A Minibinder for a Streptococcal DUF3850 Protein

The target was a DUF3850 domain-containing protein from Streptococcus, possibly a single domain of a longer chain.

Target sequence: MKKHDLKCHPQYFEAIKNGLKTFECRYNDRGFQVGDQLILREYDSQLGYSGRVLTKTVTYILSDFIGLTDNFVILSLDENSRK

Its site combined a helical patch (Q11, Y12, A15), strand residues (including F23, E24, C25, L62 and I74) and loops (including K21, T22, F65, I66 and F72). The binder was a helical protein of 65 residues.

Starting binder: GPDKISKEEGRKVLLALSKEREPIDDEALHNLMAKVLGREISIVAMNNFFMKLAPIVIKELKEEQ

A model of the two together, with the target as the first chain:
């Protein structure tokens, strides 16, 4: 399975960390697959990388739907690495 | 409340997303949704939409003639 390195703005990084945000909507330019890992690196446009990182597993992919055709996918993230 | 999204509003959000040609980050996605809905929404409302409502709306839009 592949690892995908993705920038994540602090507000949304915090939401993912706290379990409030369990999805990513991304351009499907990387061939995302269930079981792939997302390496979410906290990044601010003015401050750069904070050094905080979250690793999440893609558990489900919504694709081939009218709103997000071939160009976008909804990636469902595991809710917690512990469970 | 203002964080509740109807199926009709969900349809509008999905149609607006289908027109995007450029990569969209979380901030741009939030702004697009707020613009389409005419109001601010929370990150929780965004999550509920994509994880719960959007699959339902997509299924209904795919219904056969």
């Amino acid at each position: 399975m592949k690892k995908h390195d993705l920038k994540c703005h602090p507000q949304y990084f915090e939401a993912i960390k706290n379990g409030l945000k369990t999805f990513e909507c991304r351009y499907n330019d990387r061939g995302f697959q269930v079981g792939d890992q997302l390496i979410l690196r906290e990044y601010d446009s003015q401050l750069g990388y904070s050094g905080r990182v979250l690793t999440k597993t893609v558990t489900y992919i919504l694709s081939d739907f009218i709103g997000l055709t071939d160009n976008f996918v909804i990636l469902s993230l595991d809710e917690n690495s512990r469970k | 409340g203002p964080d509740k999204i109807s199926k009709e509003e969900g349809r509008k959000v999905l149609l607006a997303l289908s027109k995007e040609r450029e990569p969209i980050d979380d901030e741009a996605l939030h702004n697009l949704m707020a613009k389409v809905l005419g109001r601010e929404i929370s990150i929780v409302a965004m999550n509920n939409f994509f994880m719960k409502l959007a699959p339902i709306v997509i299924k209904e839009l795919k219904e056969e003639q």

All structures and binding changes described here were computed, and none was measured. Each variant was made from the current lead, initially the starting binder, and compared with it. Mutated positions belong to the binder, and the residues they touched belong to the target.

1. The first variant changed N to L at position 47, in the third helix. The asparagine had rested against K21 and F23 and hydrogen-bonded to T22, including its backbone. Predicted binding suffered greatly, and the model could not place the binder reliably. Leucine is similar in size but has no polar groups, so the lost hydrogen bonds were the likely cause.

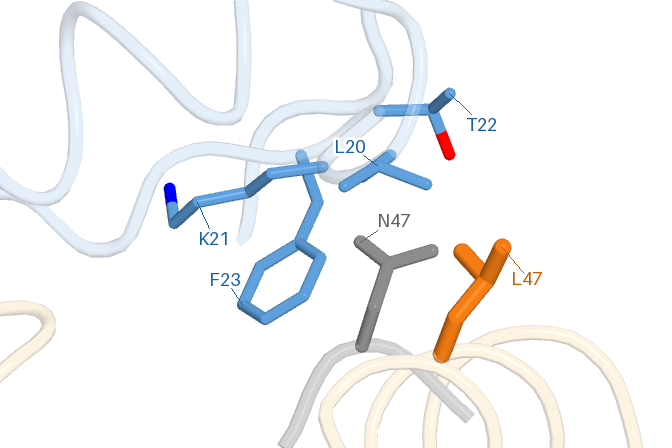
N to L at position 47 beside target K21, T22 and F23, with the old side chain gray, the new one orange and target residues blue. These views use one predicted model apiece and draw its polar contacts as dashes; the discussion ignores those that don't recur across predictions.

2. Next came F to N at position 50, where the ring had lain against F23 and I74. With this mutation, the complex was expected to be far less stable, and no dependable arrangement emerged. A small amide was probably a poor cover for this hydrophobic patch.

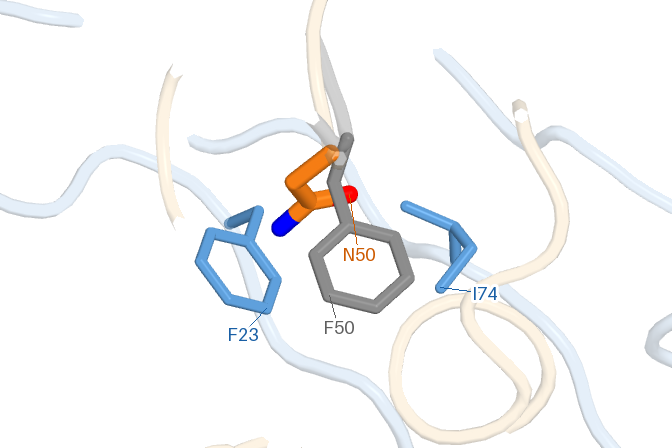
F to N at position 50, laid onto the earlier design's pose, near target F23 and I74.

3. This variant paired S to A at position 18 with L to P at position 37. The serine had grazed I66, while the leucine had no lasting target contact. The pair was a heavy loser for predicted binding and left the binder's placement uncertain. Proline may have disrupted the second helix, although it was not tested alone.

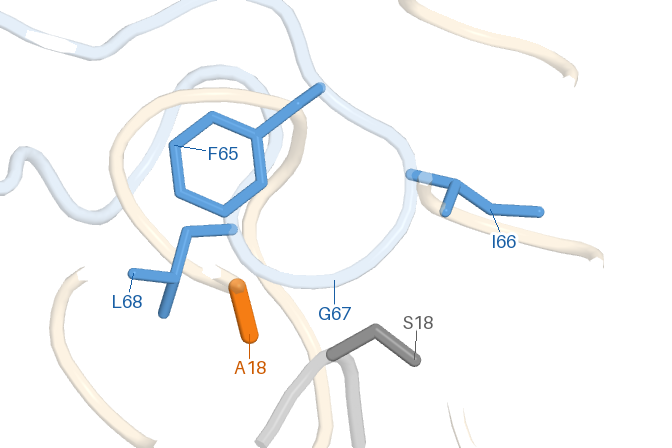
S to A at position 18, laid onto the earlier design's pose, near target F65, I66 and L68.

4. E to R at position 22, a loop residue that had brushed F72, accompanied N to A at position 47, the hydrogen-bonding partner of T22. Modelled binding suffered. The arginine found no steady partner, the alanine retained only F23, and binder L29 and F50 lost touch with F23. New contacts from binder D26 to K21 and the C25 backbone apparently did not compensate.

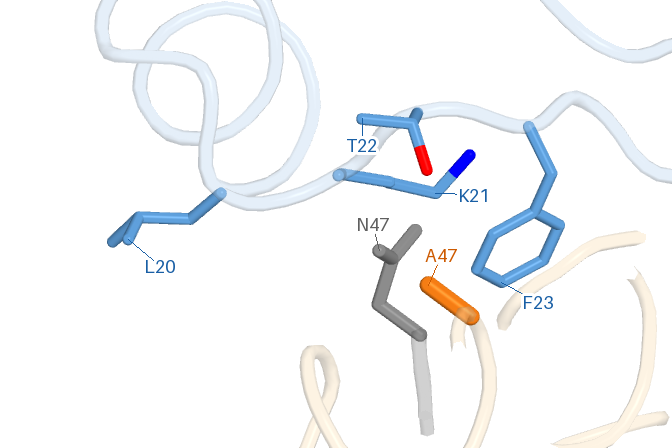
N to A at position 47 beside target K21, T22 and F23.

5. L to I at position 17, which had lightly touched L68, was combined with N to W at position 47, beside K21, T22 and F23. The computed complex was much less stable and had no trustworthy geometry. The bulky indole plausibly could not reproduce the amide's hydrogen bonds, though a contribution from position 17 could not be excluded.

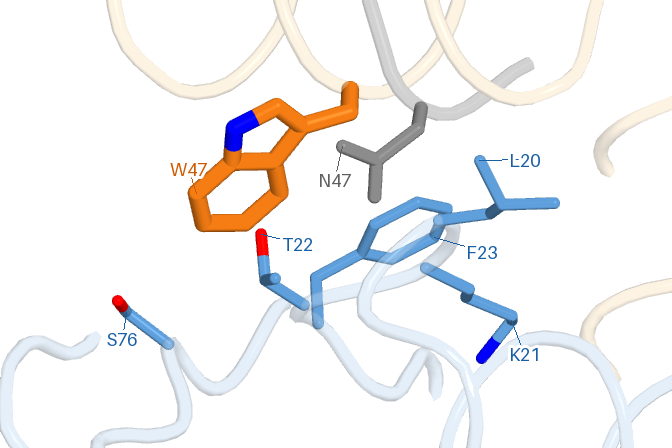
N to W at position 47 near target K21, T22, F23 and S76.

6. L to V at position 14, which had skimmed F65, came with N to F at position 47, again replacing the partner of T22. The predictions made this a clear loser by a wide margin, with no convincing binding mode. Like the other changes at position 47, it was consistent with a need for the amide.

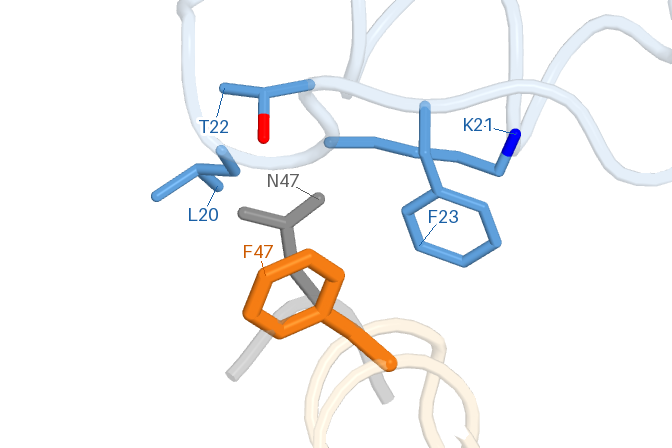
N to F at position 47 beside target K21, T22 and F23.

7. The next mutations were L to V at position 15, in marginal contact with I66, and L to K at position 29, which had sat against F23 and C25. Predicted binding fell sharply, and the binder had no well-defined position. Putting a charge against a nonpolar surface was a plausible cause, but the two effects were not separated.

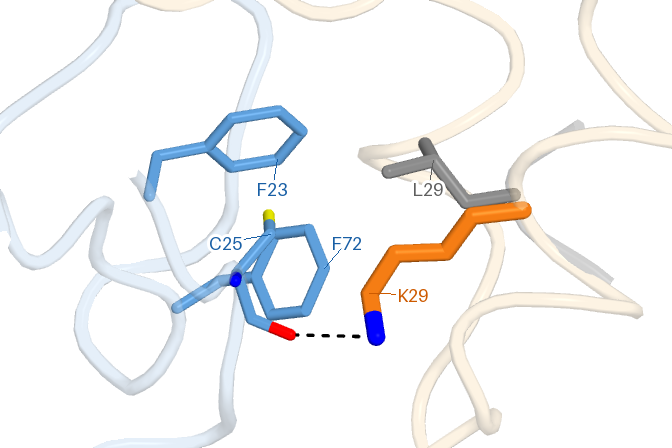
L to K at position 29 near target F23, C25 and F72.

8. M to F at position 51 replaced a side chain touching F23 and S76. The complex was expected to be less stable. The ring kept S76 but lost F23, despite added contacts from binder D26 to K21 and binder K62 to I66. Flexible methionine probably fitted this space better.

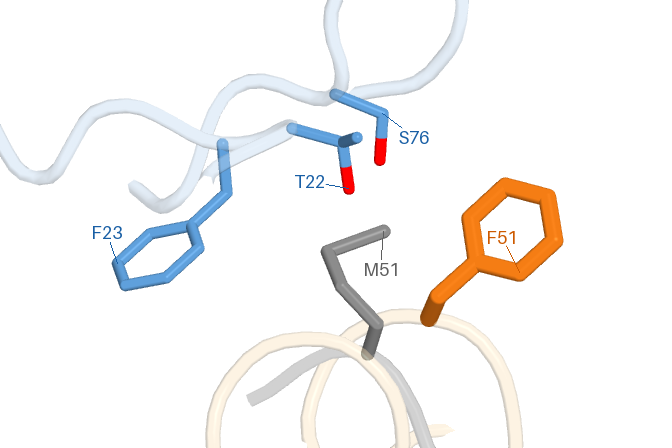
M to F at position 51 near target T22, F23 and S76.

9. F to Y at position 50 added a hydroxyl to the ring facing F23 and I74. It was neutral for predicted binding, and the lead was retained. Tyrosine preserved both contacts, suggesting that the ring mattered and the hydroxyl was merely tolerated.

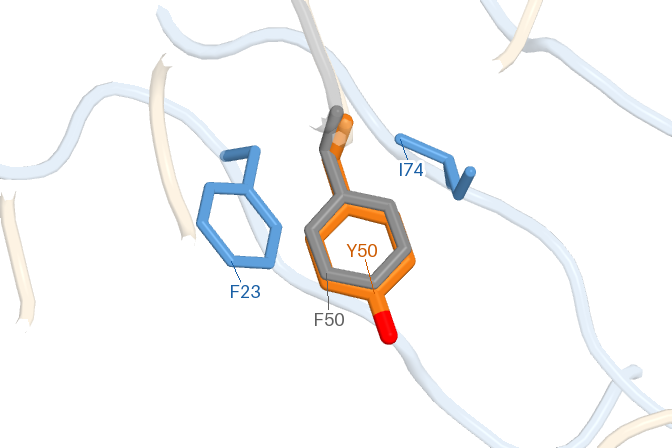
F to Y at position 50 against target F23 and I74.

10. D to F at position 26 altered the second helix. The aspartate had touched Y12 and formed a salt bridge with K21, while lying near the like-charged E24. Computed binding suffered. Phenylalanine reached Y12, K21 and F23, but nonpolar contact apparently could not replace the polar interaction with the lysine.

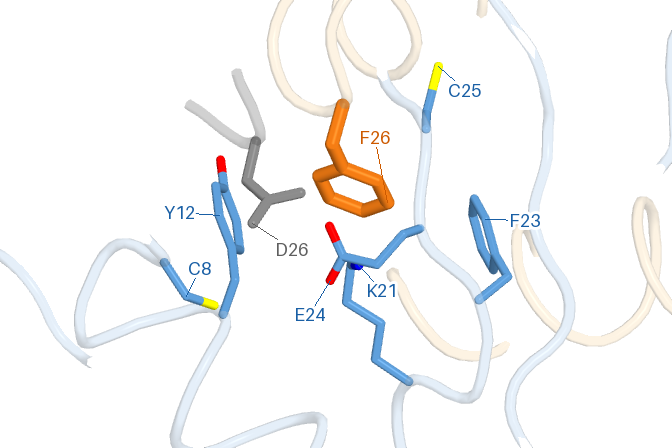
D to F at position 26 among target Y12, K21, F23 and E24.

11. S to A at position 18, near I66, was joined by D to G at position 26, the salt-bridge partner of K21. The modelled complex was less stable. Alanine met L68 and binder H30 hydrogen-bonded to Y12, but glycine scarcely reached Y12 and binder M51 lost S76. The missing salt bridge and glycine's weak helix preference were possible reasons.

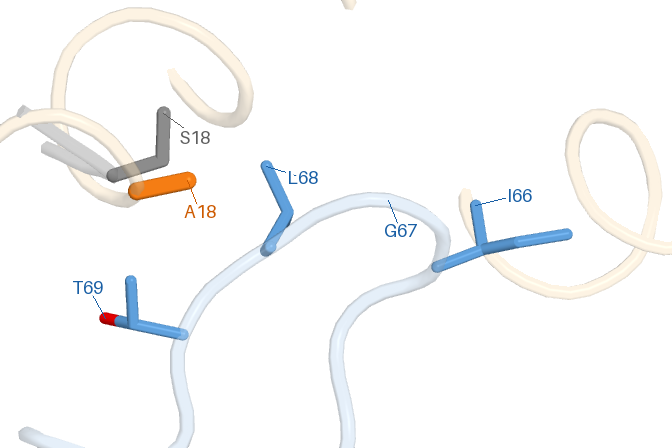
S to A at position 18 near target I66, G67 and L68.

12. D to K at position 26 reversed the charge facing K21, while I to G at position 58 removed a third-helix side chain that had leaned on F65. This was a major loser for predicted binding, without a credible bound arrangement. Charge repulsion, lost hydrophobic contact or both could have been responsible.

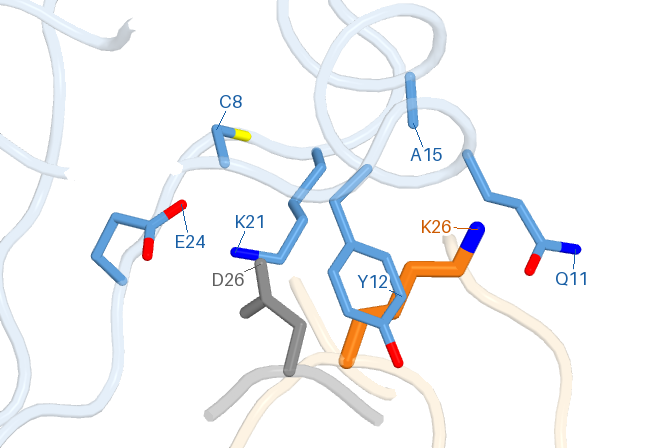
D to K at position 26 near target Y12, K21 and E24.

13. D to W at position 26, beside Y12 and K21, was paired with I to Y at position 58, beside F65. Predicted binding suffered severely, and the model settled on no reliable complex. Either large ring may have crowded its surroundings, and the salt bridge was no longer possible.

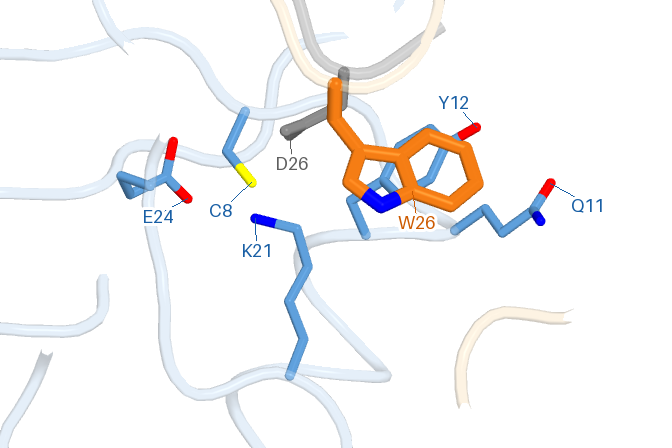
D to W at position 26, laid onto the earlier design's pose, near target Y12, K21 and E24.

14. D to E at position 26 lengthened the acid facing K21, and I to A at position 58 shortened the side chain facing F65. The complex was expected to be far less stable, and its geometry was unresolved. Keeping the charge was not enough in this pair, perhaps because alanine was too small or glutamate too long.

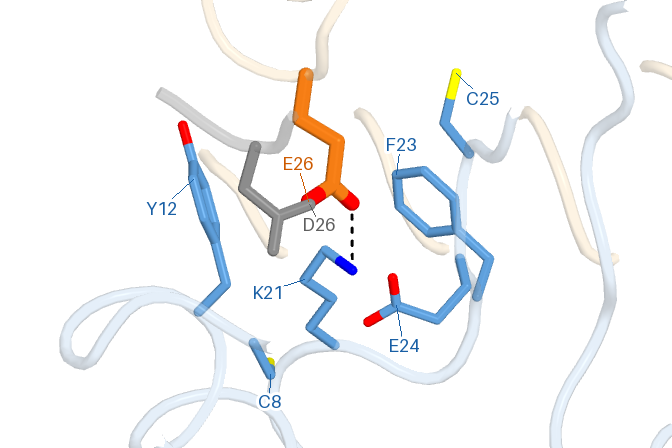
D to E at position 26 near target Y12, K21 and E24.

15. L to I at position 17, at the edge of L68, accompanied D to N at position 26, between K21 and E24. The pair was neutral for computed binding and was not carried forward. Isoleucine met F65 and F72, and binder H30 gained contact and a hydrogen bond with Y12. Asparagine kept Y12 and hydrogen-bonded to K21 and E24, which may have offset the lost salt bridge.

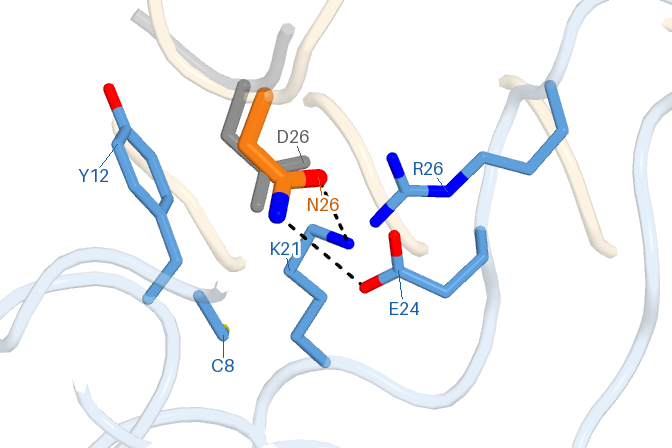
D to N at position 26 among target Y12, K21 and E24.

16. M to V at position 46, which had touched F23, came with I to M at position 58, which had touched F65. Predicted binding suffered. Valine kept F23, and methionine spread across L62, F65 and I66, so the contacts did not explain the decline.

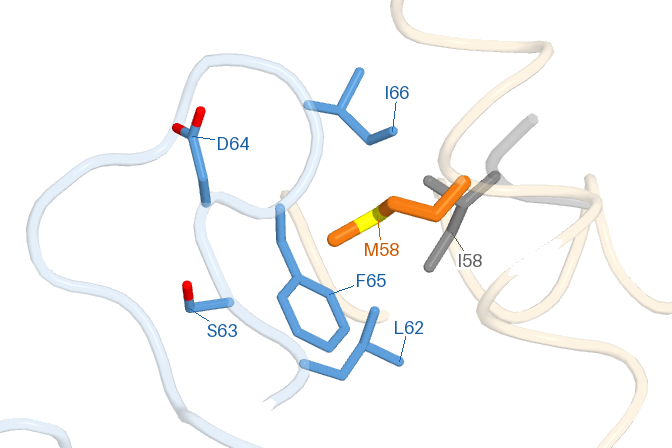
I to M at position 58 near target L62, F65 and I66.

17. S to W at position 18 enlarged a first-helix residue that had only grazed I66. The complex was expected to be more stable, and this variant became the current lead. Tryptophan settled against I66, while binder L61 lost that contact and binder H30 gained contact and a hydrogen bond with Y12. The broad indole probably covered hydrophobic loop surface that serine could not.

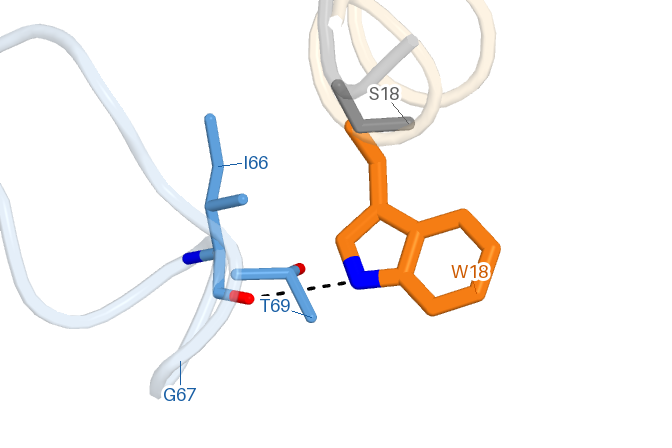
S to W at position 18 near target I66, G67 and T69.

18. I to V at position 58 was combined with L to V at position 61. In the current lead, the isoleucine touched L62 and F65, and the leucine had no steady partner. The pair was a winner for predicted binding, and both mutations were carried forward. Binder V58 kept both contacts and V61 reached I66, although H30 no longer nestled against Y12. Shorter side chains may have let the helix fit the loop better.

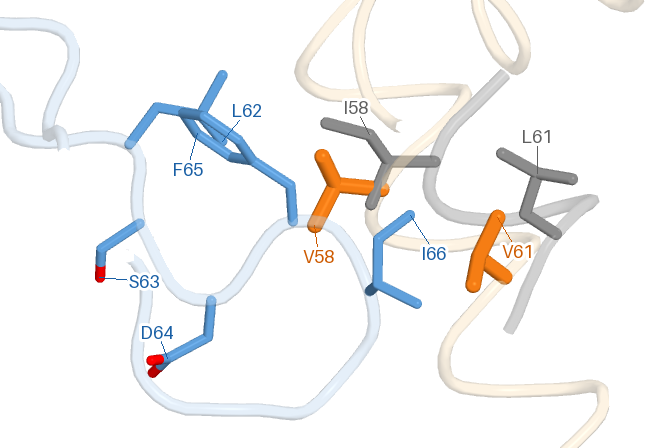
I to V at position 58 and L to V at position 61 near target L62, F65 and I66.

19. L to A at position 17 was paired with E to L at position 27. The leucine had by then touched C25, F65 and F72, while the glutamate only brushed Y12. Predicted binding improved, and both mutations were kept. Binder A17 retained only F72, L27 lay against Y12, W18 reached F72, and D26 hydrogen-bonded to the C25 backbone. Binder E20, L29 and N47 lost contact with F72, F23 and L20, respectively. Alanine may have made room for the tryptophan, and leucine may have suited the tyrosine ring, but neither was tested alone.

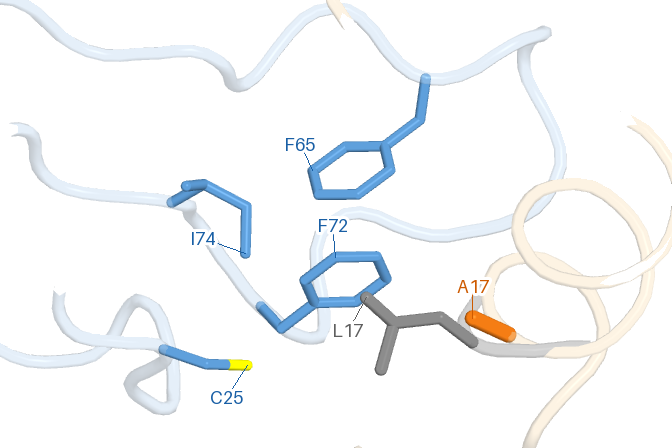
L to A at position 17 near target C25, F65 and F72.

The last variant was the best overall, with a confidently modelled interface and much better predicted binding than the starting binder. It carried A17, W18, L27, V58 and V61.

Final binder: GPDKISKEEGRKVLLAAWKEREPIDDLALHNLMAKVLGREISIVAMNNFFMKLAPIVVKEVKEEQ

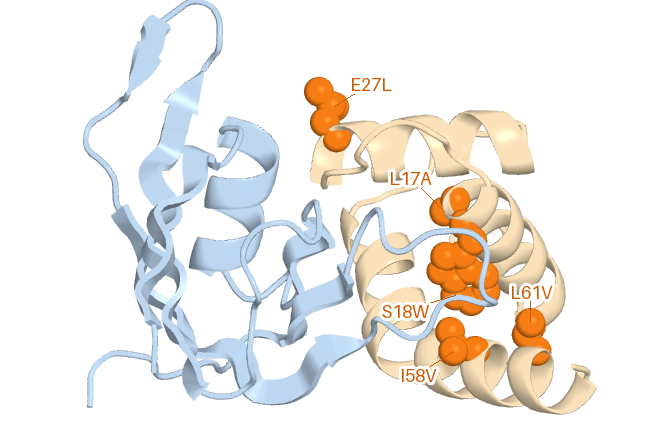
The final complex, with the target pale blue, the binder pale orange and side chains that differ from the start as orange spheres.

The predictions favored a hydrophobic interface held in register by polar anchors. On the binder, position 47 called for asparagine to hydrogen-bond with target T22, and position 26 for a short polar residue, aspartate or possibly asparagine, beside target K21. Position 50 suited phenylalanine or tyrosine against target F23 and I74, and position 51 preferred methionine to phenylalanine. Tryptophan at position 18, facing target F65, I66 and F72, gave the only gain traced to a single mutation. Valines at 58 and 61 were favored as a pair, as were alanine at 17 and leucine at 27.

The predictions argued against nonpolar replacements at 47, phenylalanine at 26 and a small polar residue at 50. With less certainty, because the mutations came in pairs, they also disfavored lysine at 29, proline at 37, and very small or bulky residues at 26 and 58.